Student: The target is a DUF5666 domain-containing protein from Acidobacteriota: MLNRTMNRFRRLVIVMLSFGALAAAQRPTTTPSQRAVTPAQINGVYKYDRNDFRVLALGHNKLKVQFNGEWMTRGGYPNIGEAIGEATINGNVATFIPGDTTKCKITMTFLRNKMIVEQEGLDADCGFGHNVMASGTYRRVRAGRPRWIPIPK

The starting minibinder is: MEIKLNREEFKEFVKEAIKEIDKTGKGYARASLVTEDGERVYYIFYNDILYEIVQEGDTYYLSIIKE

This is the structural model for those sequences.
Amino acid sequence: MLNRTMNRFRRLVIVMLSFGALAAAQRPTTTPSQRAVTPAQINGVYKYDRNDFRVLALGHNKLKVQFNGEWMTRGGYPNIGEAIGEATINGNVATFIPGDTTKCKITMTFLRNKMIVEQEGLDADCGFGHNVMASGTYRRVRAGRPRWIPIPK
Amino acid sequence: MEIKLNREEFKEFVKEAIKEIDKTGKGYARASLVTEDGERVYYIFYNDILYEIVQEGDTYYLSIIKE
């Protein structure tokens, strides 16, 4: 029966815009549109809707990032998406590419106590559950080194 | 019983499941990390069947979970 319930496509092409700061800057020099940030300015826990990010500056223009997101289904059982890994920051813009996915790119722009996130790629391209997307404007709800959500197993 | 899927077979399975979930408004599709390297486990519920798909590298192991 498994084969019979598998049908056709449902191909939805969604919003895929904006390339972050992929400028060919070989040296981490901020441009007029990007402003360098310190660990104290960016470390913490950020929340938007049913999503959160945990961010820790590691030095050498690297961040540790953890994403947890939910999308509530009509039946009340959420779809879930998770990611963890390193991001590279240039000025106030970081790029996070979860896992080994070549179609997914998450750009994180740090501002005063907030972070604007733009996702390129579909939910599945980023390894997320159905309708879970990282894009949004997150508020920093806790400063300082975050406590990581354990990965079970 | 487990069924091995490659990446394309996995994508096709999920795509069909999501299509049915959207059509009926019942079910869910979840993805959780099981390694810090980004390997995931998927729980997909549709047509009253709960599927578990465990990723190991580029191979996906599909099984039906019963209560």
């Amino acid at each position: 029966m498994l084969n019979r319930t598998m049908n056709r496509f449902r191909r939805l092409v969604i919003v895929m815009l904006s390339f972050g700061a992929l400028a060919a800057a070989q040296r981490p020099t901020t441009t007029p549109s990007q402003r360098a940030v310190t660990p104290a300015q960016i470390n913490g826990v950020y929340k938007y809707d049913r999503n959160d990010f945990r961010v820790l500056a590691l030095g050498h223009n690297k961040l540790k990032v953890q994403f947890n997101g939910e999308w509530m289904t009509r039946g009340g059982y959420p779809n879930i998406g998770e990611a963890i890994g390193e991001a590279t920051i240039n000025g106030n813009v970081a790029t996070f590419i979860p896992g080994d996915t070549t179609k997914c790119k998450i750009t994180m722009t740090f501002l005063r106590n907030k972070m604007i996130v733009e996702q390129e790629g579909l939910d599945a391209d980023c390894g997320f559950g159905h309708n879970v997307m990282a894009s949004g404007t997150y508020r920093r709800v806790r400063a300082g080194r975050p406590r990581w959500i354990p990965i079970p197993k | 019983m487990e069924i091995k899927l490659n990446r394309e077979e996995f994508k096709e399975f999920v795509k069909e499941a999501i299509k049915e979930i959207d059509k009926t408004g019942k079910g869910y599709a979840r993805a959780s990390l099981v390694t810090e390297d980004g390997e995931r486990v998927y729980y997909i519920f549709y047509n009253d069947i709960l599927y578990e798909i465990v990723q190991e590298g580029d191979t996906y192991y599909l099984s039906i979970i019963k209560e």

Where do they meet?

Tutor: The binder's strand around residues 28 to 33 pairs with a target strand at Asn79 to Glu82, while other binder residues touch the target's Gly127 to His130 loop. All structures and binding changes here are predictions, not measurements. Mutations are always in the binder, and residues numbered above 67 are the target's.

Student: Consider Lys15Val, Glu16Tyr and Leu33Asp. Do they raise, lower or preserve binding?

Tutor: They lower predicted binding sharply, leaving no reliable pose. Helix residues Lys15 and Glu16 contribute little contact, but Leu33 lies against the target's Glu82, Ala83, Ile84 and Ile151. Aspartate may be unwelcome beside Glu82, though no mutation is isolated.

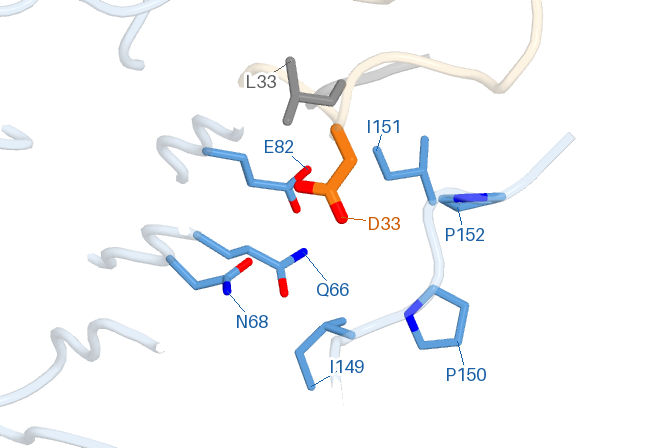
Leu33Asp overlaid on the starting pose near Glu82 and Ile151, with the old side chain gray, the new one orange and target residues blue. Dashes in these pictures mark polar contacts in a single prediction; the discussion ignores those that don't recur across predictions.

Student: Would Ala31Leu with Glu36Gln compromise the binder's hold?

Tutor: Yes, severely, by prediction, with no dependable placement. Loop residue Glu36 only grazes the target, whereas Ala31 pairs its backbone with Ile80 and rests on Phe128. Leucine may not fit there.

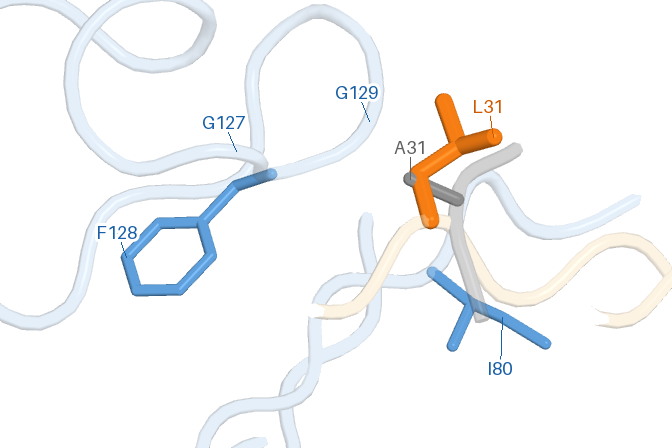
Ala31Leu with the target's Ile80 and Phe128.

Student: What do Ala29Gly and Ala31Phe do to binding?

Tutor: They weaken it greatly in the model, and no clear complex forms. Ala29 hydrogen-bonds through its backbone to Asn79 and His130. Glycine could loosen that strand, and phenylalanine could crowd position 31.

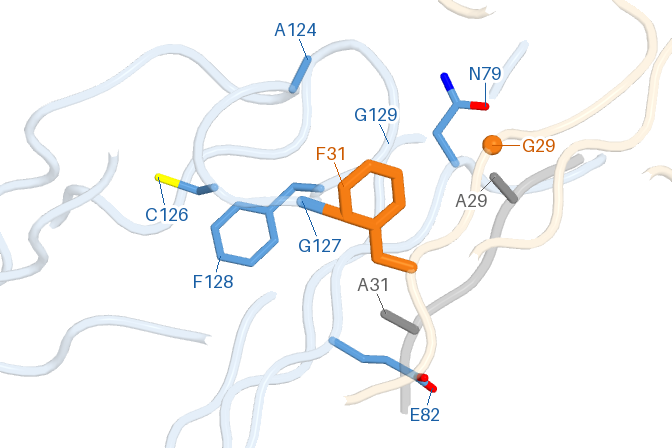
Ala29Gly and Ala31Phe with the target's Asn79 and Phe128.

Student: With Ala29Val and Tyr42Trp, does the binder become less sticky?

Tutor: No, it is predicted to be stickier, and this mutant becomes the current lead. Val29 keeps the backbone bonds and adds packing against Gly129 and His130. On the next strand, Tyr42 has no lasting contact, but Trp42 reaches Ala124, Gly127 and Phe128. Both plausibly bury more surface. The binder's helix also gains salt bridges, from Arg7 to Asp100 and from Lys11 to Asp100 and Asp125.

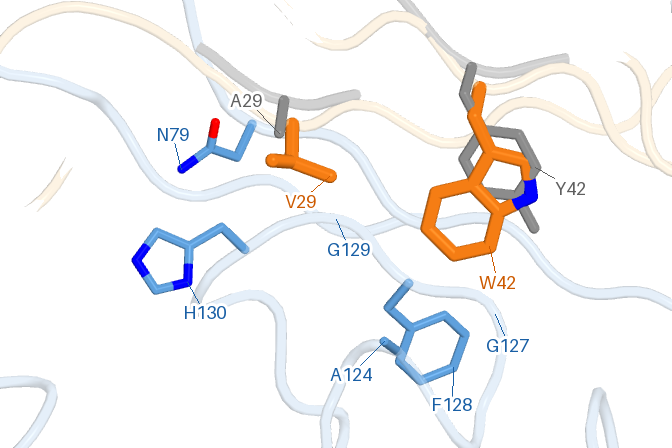
Ala29Val and Tyr42Trp with the target's Ala124, Phe128 and His130.

Student: Is the current lead improved by Arg30Trp and Leu33Ser?

Tutor: It appears not; predicted binding is much worse, without a trustworthy pose. Arg30 bonds to the backbone of Pro78 and lies along Asn79 and Ile80. Tryptophan may suit that spot poorly, and serine offers little to replace leucine's packing.

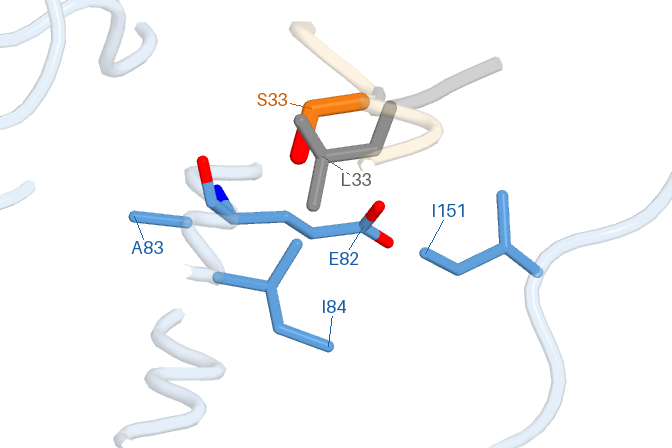
Leu33Ser overlaid on the earlier pose, with the target's Ala83 and Ile84.

Student: Suppose Arg7Asn, Tyr28Leu and Leu33Lys were present. Would it be a poorer binder?

Tutor: Yes, a far poorer one in the prediction, with no settled position. The mutant gives up the charge pairing with Asp100 and the ring resting on Tyr77, and puts a charge near Ile84. Any of these could matter.

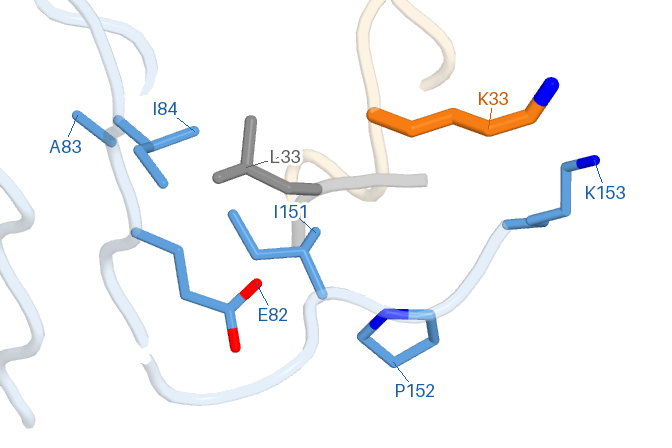
Leu33Lys with the target's Glu82, Ile84 and Ile151.

Student: Consider Arg7Gln, Val14Glu and Ile18Gln, all in the helix. Which way does binding go?

Tutor: Predicted binding drops. Gln18 touches His130 as isoleucine does, but Glu14 loses valine's faint contact with Ala124, and both Arg7's and Lys11's salt bridges to Asp100 disappear. That lost attraction may contribute.

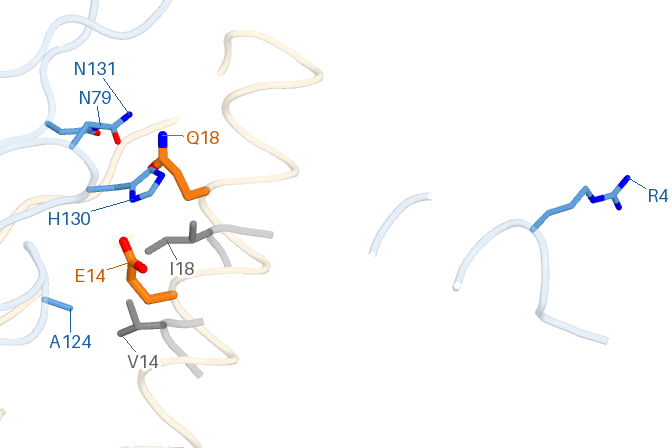
Val14Glu and Ile18Gln with the target's Ala124 and His130.

Student: Would Leu33Thr with Val34Trp compromise the hold?

Tutor: Yes, the expected loss is large, and the pose becomes uncertain. Threonine shortens a side chain that packs on Ile84, while tryptophan adds bulk where Val34 just brushes Ile151 and Pro152. Their effects cannot be separated.

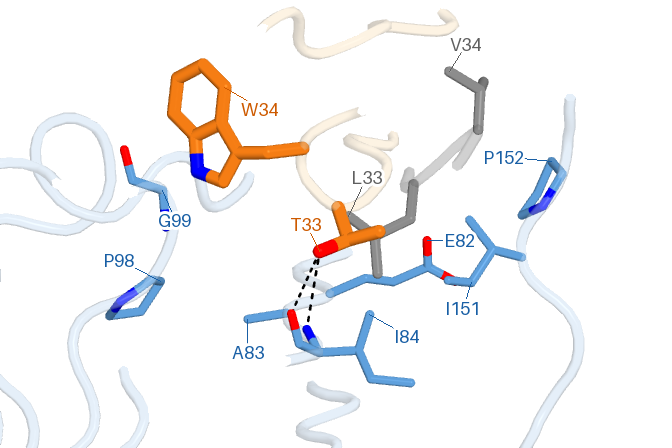
Leu33Thr and Val34Trp with the target's Ile84, Ile151 and Pro152.

Student: What do Tyr28Thr, Val29His and Glu36Arg do?

Tutor: They greatly weaken predicted binding, leaving no credible pose. In the current lead, Tyr28 meets Tyr77, Val29 meets Gly129 and His130, and Glu36 meets Ile151. Histidine may be too large for valine's niche, but all three contacts are at stake.

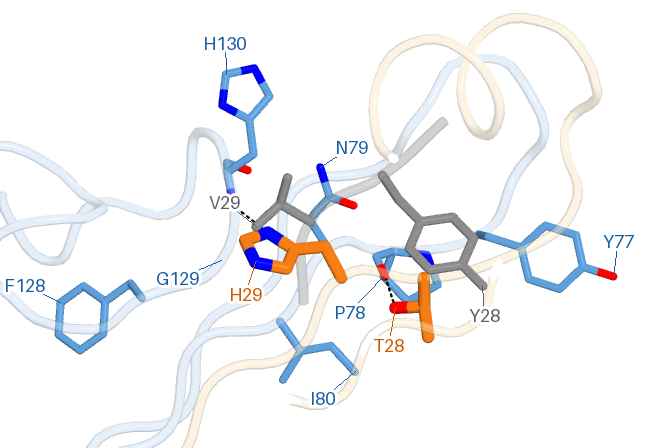
Tyr28Thr and Val29His with the target's Tyr77, Gly129 and His130.

Student: With Ala31Leu and Trp42Lys, is the binder less sticky?

Tutor: Yes, far less in the model, which finds no firm placement. Ala31 and Trp42 both touch Phe128. Leucine may again crowd the strand pairing, and lysine lacks tryptophan's broad face.

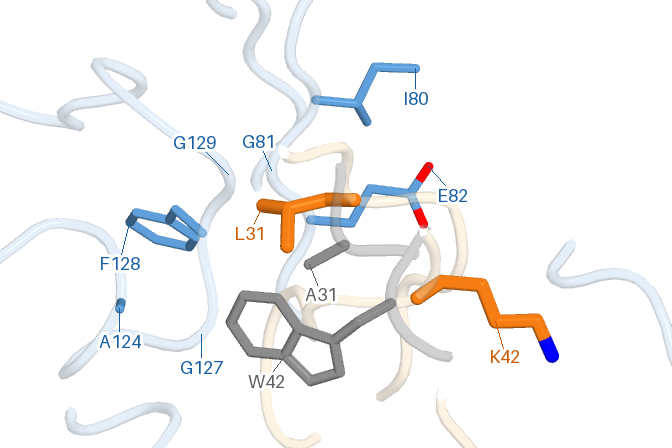
Ala31Leu and Trp42Lys overlaid on the earlier pose, with the target's Ile80 and Phe128.

Student: Is it improved by Arg30Leu and Leu33Met?

Tutor: It appears not; computed binding falls steeply, and the pose is unresolved. Methionine is a mild substitute for leucine, so losing arginine's bond to Pro78 is a suspect, though unproven.

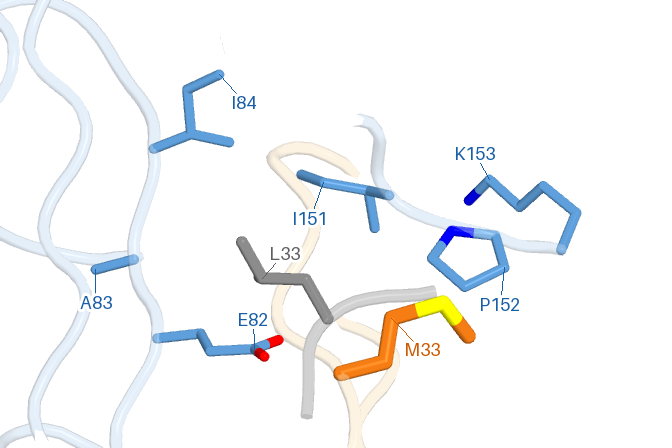
Leu33Met with the target's Ala83, Ile84 and Ile151.

Student: Suppose Arg30Asn, Ser32Ala and Val34Ser were present. Would it bind more poorly?

Tutor: Yes, much more poorly, by prediction. Yet Asn30 keeps the Pro78 bond and adds one to Ile80, and positions 32 and 34 barely touch the target before or after. Elsewhere, Arg40 gains a bond to Cys126, while the Lys11–Asp100, Val29–Gly129 and Glu36–Ile151 contacts vanish. The contacts do not fully explain so large a drop.

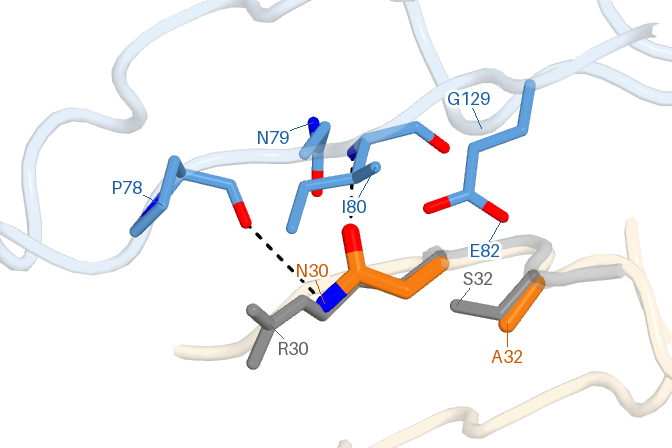
Arg30Asn and Ser32Ala with the target's Pro78, Ile80 and Glu82.

Student: Consider Ala31Gly with Leu33Thr. Do they raise, lower or preserve binding?

Tutor: They raise predicted binding greatly, making this the current lead. The binder shifts. Gly31 gives up alanine's contact with Phe128 but pairs its backbone with both Ile80 and Glu82. Thr33 pairs with Glu82 and Ile84, and trades leucine's packing for Ala83 and Pro98. The binder's Ser32 now bonds to Glu82 and Val34 packs on Ile84, although the Asp100 salt bridges go.

Removing the methyl group may let the strands close up, and branched threonine suits a strand. Threonine fares badly alongside Ala31 and Trp34, so its context appears to matter.

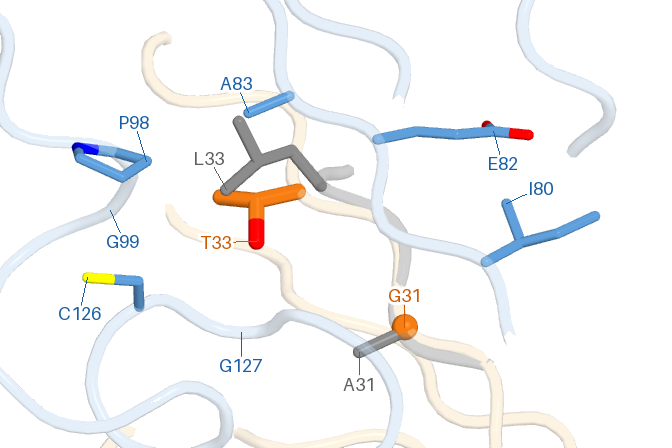
Ala31Gly and Leu33Thr, with the old binder overlaid on the new pose beside the target's Ile80, Glu82 and Pro98.

Student: Would Lys26Phe, Thr35Trp and Trp42His compromise the hold?

Tutor: Yes, badly in the model, with no convincing pose. Loop residue Lys26 rests on Tyr77, Thr35 bonds to Ile84 and Gly99, and Trp42 covers Ala124 and Gly127. Tryptophan at 35 may obstruct the end of the pairing, while histidine at 42 offers less surface.

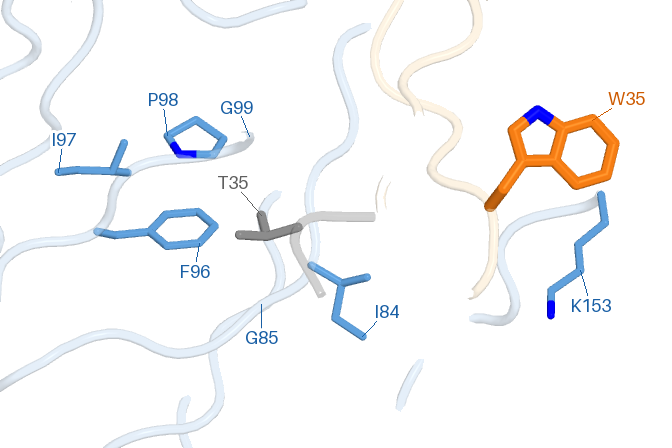
Thr35Trp overlaid on the earlier pose, with the target's Ile84, Pro98 and Gly99.

Student: What do Gly31His and Glu36Lys do to binding?

Tutor: They are predicted to weaken it drastically, and no pose is well supported. Glu36 only skims Glu86, so the likelier cause is a ring where Gly31 pairs with Ile80 and Glu82. That fits the results for leucine and phenylalanine here, though each has a companion mutation.

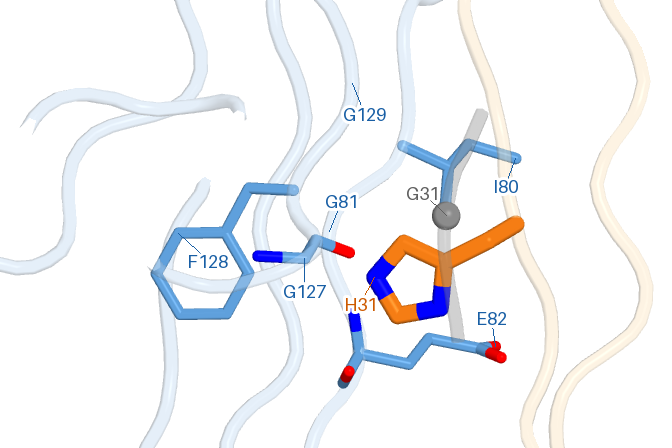
Gly31His with the target's Ile80, Glu82 and Phe128.

Student: With Val34Asp, Asp37Ala and Glu39Lys, does the binder become less sticky?

Tutor: No, stickier by prediction, so this becomes the current lead. Asp34 keeps valine's contact with Ile84 and adds Ile151. Loop position 37 stays off the target. Strand residue Glu39 has no stable contact, whereas Lys39 lies against Lys153 and bonds to its backbone.

Ser32 also reaches Pro152 and Trp42 regains Phe128, while Val29's backbone bond to His130 and Thr35's contacts with Gly99 are lost. A better grip on the target's tail may explain the gain, but no single mutation can be credited.

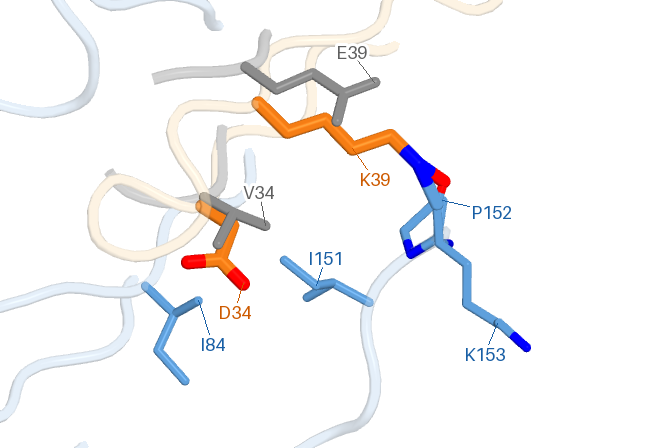
Val34Asp and Glu39Lys with the target's Ile84, Ile151 and Lys153.

Student: Which design is best overall?

Tutor: That last mutant, with a confidently modelled interface and far better predicted binding than the start. It carries Ala29Val, Ala31Gly, Leu33Thr, Val34Asp, Asp37Ala, Glu39Lys and Tyr42Trp.

Its sequence is: MEIKLNREEFKEFVKEAIKEIDKTGKGYVRGSTDTEAGKRVWYIFYNDILYEIVQEGDTYYLSIIKE

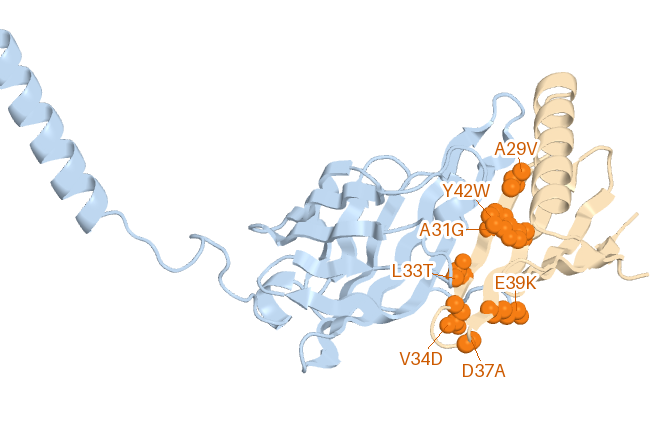
The final complex, with the target pale blue, the binder pale orange and side chains that differ from the start as orange spheres.

Student: So what does this target want from a binder?

Tutor: The predictions favor close backbone pairing between binder residues 29 to 35 and the target's Asn79 to Ile84. That goes with compact side chains: valine at 29 against Gly129 and His130, glycine at 31, and threonines at 33 and 35 near Pro98. Around this core, they favor Tyr28 against Tyr77, Arg30 in a salt bridge with Glu82, a broad aromatic at 42 over Ala124, Gly127 and Phe128, and Asp34 and Lys39 toward the target's tail. The Asp100 salt bridges appear dispensable.

They disfavor bulk at 31 above all. Mutants with large rings at 29, 34 or 35, a charge at 33, or replacements for Arg30 or Trp42 also fare poorly. Since mutations always come in groups, these preferences remain inferences.